Student: The target is a protein adenylyltransferase: MTHTPRIPIPHTEIAAFCRKYDIRSLALFGSVLREDFTPESDIDILIEFEEGRTHGFFIIFTMEEELSKLFGGRKIDIRTPEELSRHFRDDVLDSCEVCYKAS

The starting minibinder is: PSPEERALTEEALRGADRIIAEYDRLKAAGAVDVEETIAKLDKLQFEEAERAKRLGLDPSAMLAALRAVLRPFFRRMKQ

A model of the two together, with the target as the first chain:
Amino acid sequence: MTHTPRIPIPHTEIAAFCRKYDIRSLALFGSVLREDFTPESDIDILIEFEEGRTHGFFIIFTMEEELSKLFGGRKIDIRTPEELSRHFRDDVLDSCEVCYKAS
Amino acid sequence: PSPEERALTEEALRGADRIIAEYDRLKAAGAVDVEETIAKLDKLQFEEAERAKRLGLDPSAMLAALRAVLRPFFRRMKQ
């Protein structure tokens, strides 16, 4: 099973972060869910924003910096579903571990 | 690297330089509204994708290259 996070998940802090940035859902994907995750691995995070929102790189970099503090200083790589290649998008969506979803 | 890959790399570096220069200009002019500054820089990033299209380059590849160049710059700015 590839759906178990290899690190502790700070759910309360993540929820506050998601409310701050109008995030509809936040999920982990990639190596953080697999046995090949190492202390040097980036944490891959999939974010869906609330409807009608678009964001450029600089606000995304700001968000990565804030999330990094919540994950012990690890490097964070935020992606949105639209940024995933069509070849892998369904695989990522099927295997990700949702940490926050807005009501 | 192919001539197309070299041209893309060169344009991404020029685009990054334009965005960094605009940041420096805004900072020197006393711009203190972080959200407004971020919005202006993000707008320039999309203009670079349009420039790539006019030059016959892939806009998505240009944005990916810009992200790679601008992420280290952004991290250094915060130190």

All structures here are computer models, and the effects on binding are predicted by scoring them, not measured.

What happens with the binder swaps I38W and L70T?

Tutor: I38 rests against target F58 and I59, and L70 against F58. The variant is inferior by the score, so the starting design remains the parent. It has no reliable modelled placement, so crowding by tryptophan or lost nonpolar contact with threonine can only be guesses.

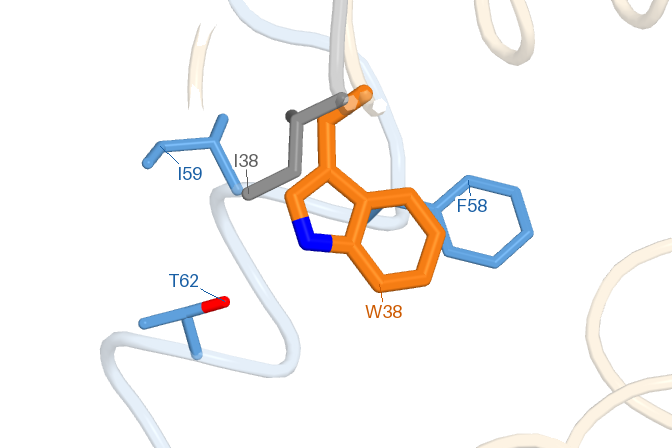
I38W overlaid on the parent's pose near target F58, I59 and T62, with the old side chain gray, the new one orange and target residues blue. Each close-up shows one of several predicted models, with close polar atoms joined by dashes; the text goes by what most predictions agree on, which may be fewer bonds.

Student: What about L41V, R67I and L70Y?

Tutor: L41 and L70 both touch target F58. R67 lies against target F57 and F61, forms salt bridges with E64, D77 and E83, and hydrogen-bonds to the I78 backbone. These swaps are expected to reduce affinity greatly. No trustworthy pose emerges, but isoleucine cannot make arginine's polar bonds, which may contribute.

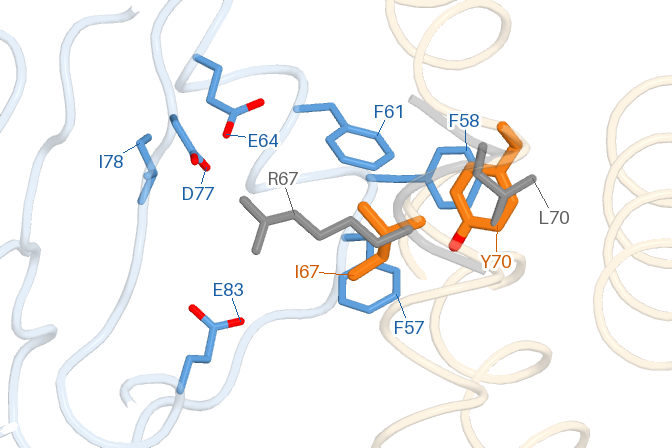
R67I and L70Y overlaid on the parent's pose near target F57, F58, F61, E64, D77 and E83.

Student: And F46Y with K78R?

Tutor: F46 touches target G56, while K78 pairs with target E65. By the score, this variant is inferior. Both swaps are chemically conservative, and without a dependable pose the loss goes unexplained.

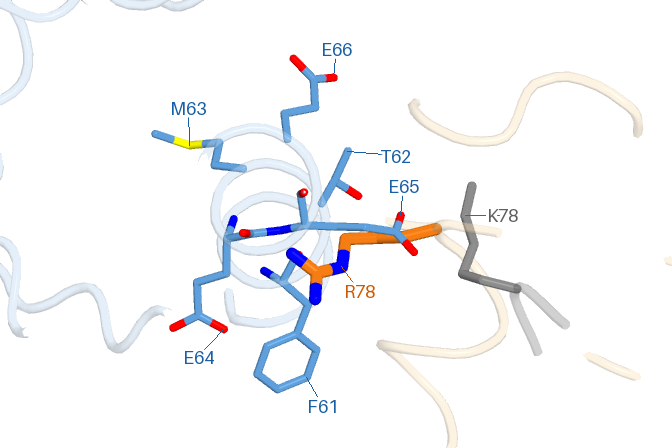
K78R overlaid on the parent's pose near target F61, E64 and E65.

Student: How do L66K and R67Y fare?

Tutor: L66 touches target F57, and R67 spans target F57, F61 and the nearby acids. Predicted affinity is essentially unchanged, and the parent stays. K66 finds no steady partner, but Y67 keeps both phenylalanine contacts and hydrogen-bonds to target E83. Its ring and hydroxyl may partly substitute for arginine.

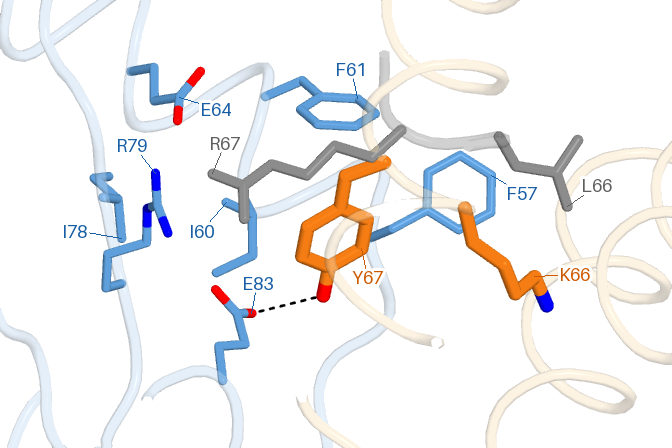
R67Y and L66K beside target F57, F61, E64 and E83.

Student: What do D42N, Q45A and F74K do?

Tutor: D42 hydrogen-bonds to the target backbone at F57 and F58, Q45 does so at F57, and F74 leans on target F58 and F61. The variant is about level by the score and is not carried forward. N42 preserves both backbone bonds, while A45 keeps only a contact with target F57. K74 gives up target F58 but forms a salt bridge with E64, so gains may offset losses.

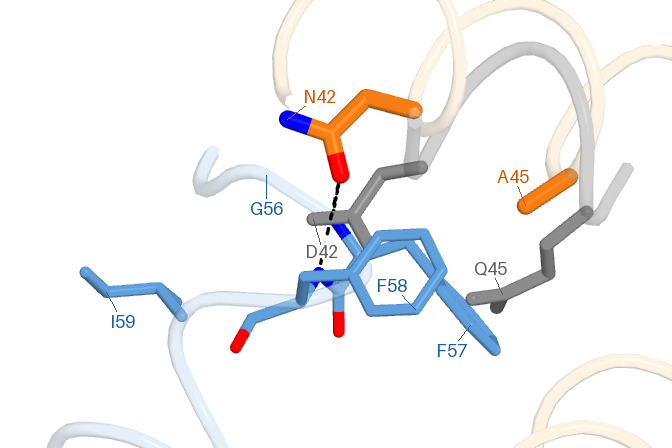
D42N and Q45A beside target G56, F57, F58 and I59.

Student: What about L63P with F74Y?

Tutor: L63 sits against target F57, and F74 against F58 and F61. This pair is expected to enhance affinity, and the variant becomes the parent. P63 touches target E83 instead. Y74 keeps both aromatic contacts and adds hydrogen bonds to target T62 and E65. That hydroxyl is a plausible source of the gain, though neither swap is tested alone.

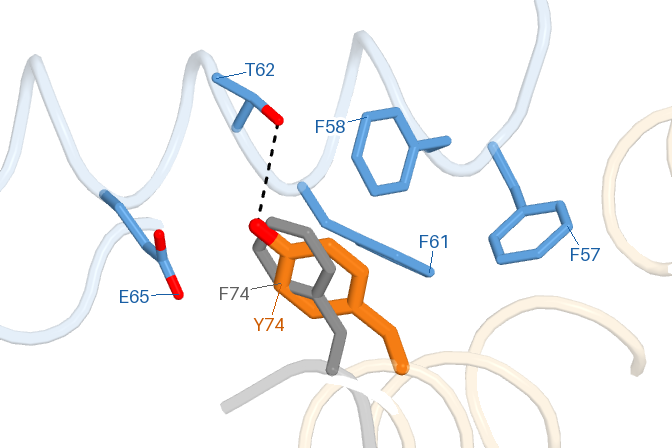
F74Y beside target F58, F61, T62 and E65.

Student: On that parent, how do D58W and Y74V compare?

Tutor: D58, in a binder loop, forms a salt bridge with target R86, and Y74 has the contacts just described. The result is inferior by the score. W58 has no lasting contact, and V74 touches target F58, F61 and T62 without hydrogen bonds. Binder K78 also loses its bridge to target E65. The missing polar links probably matter.

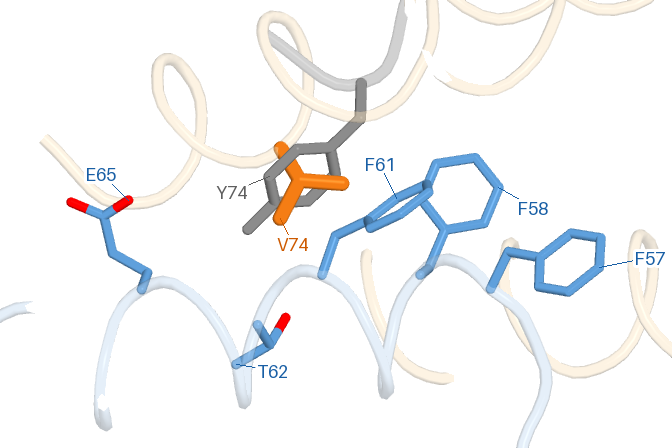
Y74V beside target F58, F61, T62 and E65.

Student: And I38M, R67H and L70M?

Tutor: In this parent, I38 touches target F58, R67 meets target F61 and E83, and L70 lies on target F57 and F61. Affinity is expected to be reduced. All three new side chains reach the target's phenylalanines, but H67 lacks the salt bridge to target E83. A shorter, mostly neutral histidine may suit that acidic neighbourhood poorly.

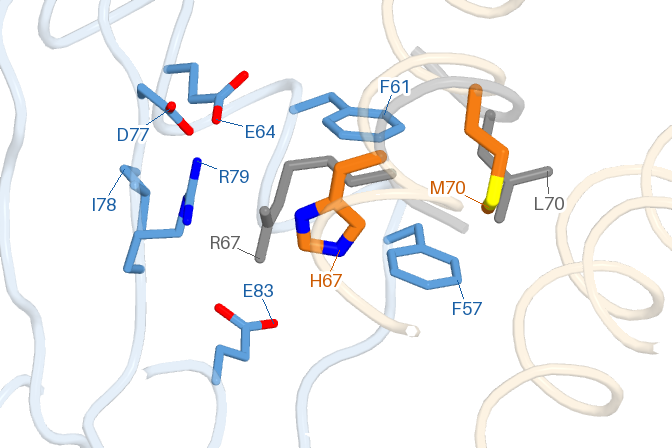
R67H and L70M beside target F57, F61, E64, D77 and E83.

Student: What comes of D58E and Y74E?

Tutor: D58 pairs with target R86, while Y74 covers target F58 and F61 and bonds to T62 and E65. The variant is far inferior by the score. Its placement is uncertain, but glutamate at binder position 74 removes a ring and could repel target E65.

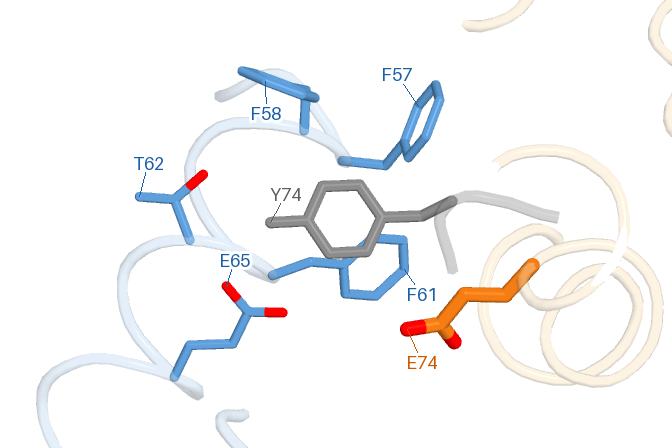
Y74E overlaid on the parent's pose near target F58, F61, T62 and E65.

Student: How about D42I, F46H and R71Q?

Tutor: D42 touches target G56 and bonds to the F57 backbone. F46 has no steady partner here, and R71 lies on target F61 while bridging to E64 and D77. Together the swaps are expected to reduce affinity. The binder shifts, I42 touches target F58 with no backbone bond, and H46 stays unengaged. Q71 keeps target F61 but trades the salt bridges for a hydrogen bond to E64. Poorer polar anchoring is a likely cause, although the shift blurs the picture.

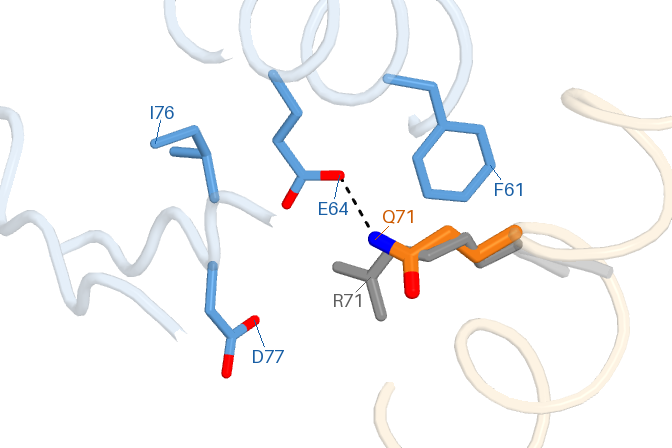
R71Q beside target F61, E64, I76 and D77.

Student: What happens with Q45Y, L57Y and P63L?

Tutor: Q45 now only grazes target H55 and F57, binder L57 has no regular contact, and P63 touches target E83. The variant is far superior by the score and becomes the parent. Y45 lies along target H55, G56 and F57 and hydrogen-bonds to H55 and E82. The restored L63 touches target F57, E82 and E83, while binder Y57 remains unengaged. The gain probably reflects better coverage around target F57, with Y45 also reaching polar neighbours, but the credit cannot be divided.

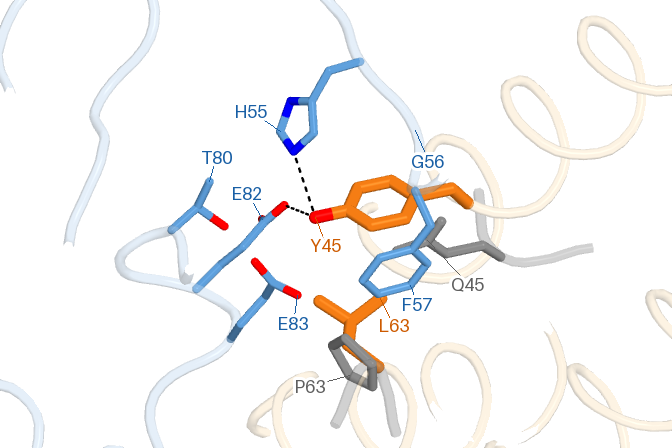
Q45Y and P63L beside target H55, G56, F57, E82 and E83.

Student: From there, what do S60V and L70W do?

Tutor: S60 touches target E83 and L84, and L70 touches target F57. The prediction is reduced affinity. V60 keeps the same partners and W70 adds target F61, but binder L63 loses target F57, and binder D58 loses bonds to target R86 and R89. The added bulk may disturb neighbouring contacts.

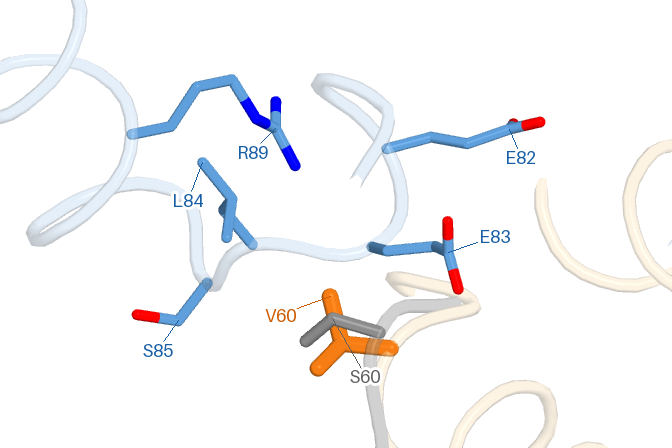
S60V beside target E83, L84, S85 and R89.

Student: And R67L, L70W and R71Y?

Tutor: Both arginines lie on target F61 and pair with E64, and R67 also reaches target D77 and E83. L70 rests on target F57. By the score, this variant is greatly inferior. There is no credible pose to inspect, but removing two positive charges facing an acidic patch is a reasonable suspect, as is the bulky tryptophan.

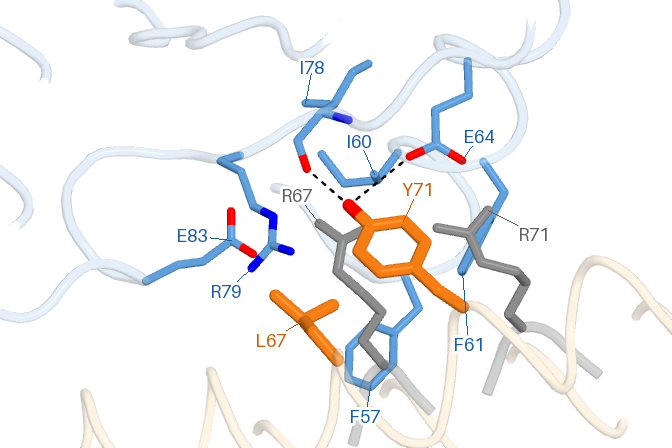
R67L and R71Y overlaid on the parent's pose near target F57, F61, E64 and E83.

Student: What about I38F, L41G and Y57L?

Tutor: I38 touches target F58, while binder L41 and Y57 have no steady target contacts. These swaps are expected to enhance affinity, and all three pass into the new parent. F38 sits against target F58, G41 just brushes it, and binder L57 stays unengaged. Binder D42 gains bonds to the target backbone at F57 and F58. Perhaps a larger ring beside a smaller neighbour seats the binder's second helix better, though no swap is isolated.

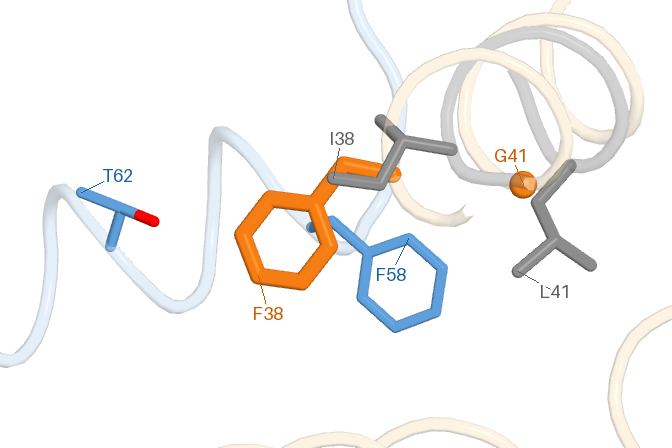
I38F and L41G beside target F58 and T62.

Student: How do D42E, Y45F and L70Y fare?

Tutor: D42 now bonds to the target backbone at F57, F58 and I59. Y45 bonds to target H55, T80 and E82, and L70 touches target F57 and F58. The variant is inferior by the score. E42 merely touches target H55, F45 keeps its ring contacts without hydrogen bonds, and Y70 adds target F61. Glutamate may be too long for the backbone site, and the missing hydroxyl at binder position 45 may add to the cost.

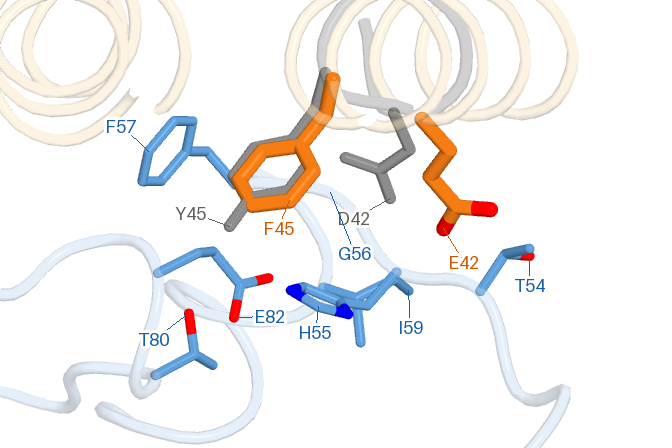
Y45F and D42E beside target H55, G56, F57, T80 and E82.

Student: What comes of T37V, D42Y and M77I?

Tutor: T37 skims target F58, M77 rests against it, and D42 holds the target backbone from F57 to I59. A large reduction in affinity is expected, so the parent stays. V37 and I77 behave much like their predecessors, but Y42 only touches target I59, and binder Y45 loses its bond to target H55. Losing the compact backbone anchor is the likeliest explanation.

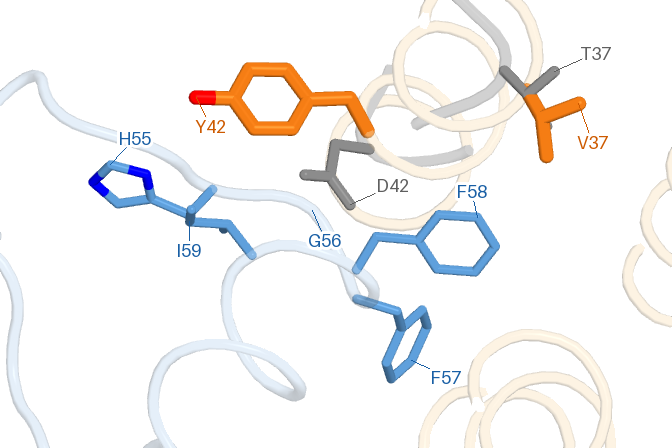
D42Y and T37V beside target G56, F57, F58 and I59.

Student: Which design is best overall?

Tutor: The parent carrying I38F, L41G, Q45Y and F74Y, with binder positions 57 and 63 back at leucine. It is far superior to the start by the score, and its interface is modelled with confidence.

Its sequence is: PSPEERALTEEALRGADRIIAEYDRLKAAGAVDVEETFAKGDKLYFEEAERAKRLGLDPSAMLAALRAVLRPFYRRMKQ

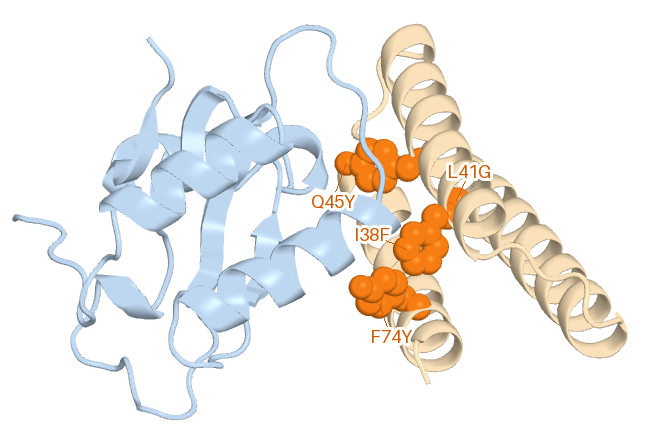
The whole final complex, with the target pale blue, the binder pale orange and side chains that differ from the start as orange spheres.

Student: So what does this target want from a binder?

Tutor: The predictions favor nonpolar cover over target F57, F58 and F61, ringed by polar bonds. Binder F38, L63, L66, L70, F73 and M77 supply that cover. Tyrosines at binder positions 45 and 74 serve both purposes, laying their rings on the patch while Y45 bonds to target H55, T80 and E82 and Y74 to target E65.

They also favor a short hydrogen-bond acceptor at binder position 42, facing the backbone where a target helix begins at F57. Aspartate fits, and asparagine appears tolerated. Binder R67, R71 and K78 complement the target's acids, although tyrosine at 67 also seems tolerated, and binder D58 meets target R86 and R89.

Because the swaps come in groups, the warnings are inferences. The predictions argue against longer or nonpolar side chains at binder position 42, dropping the hydroxyl from Y45, valine or glutamate at 74, and removing both arginines together. Leucine is the safest choice at 70, since every variant replacing it is expected to reduce affinity.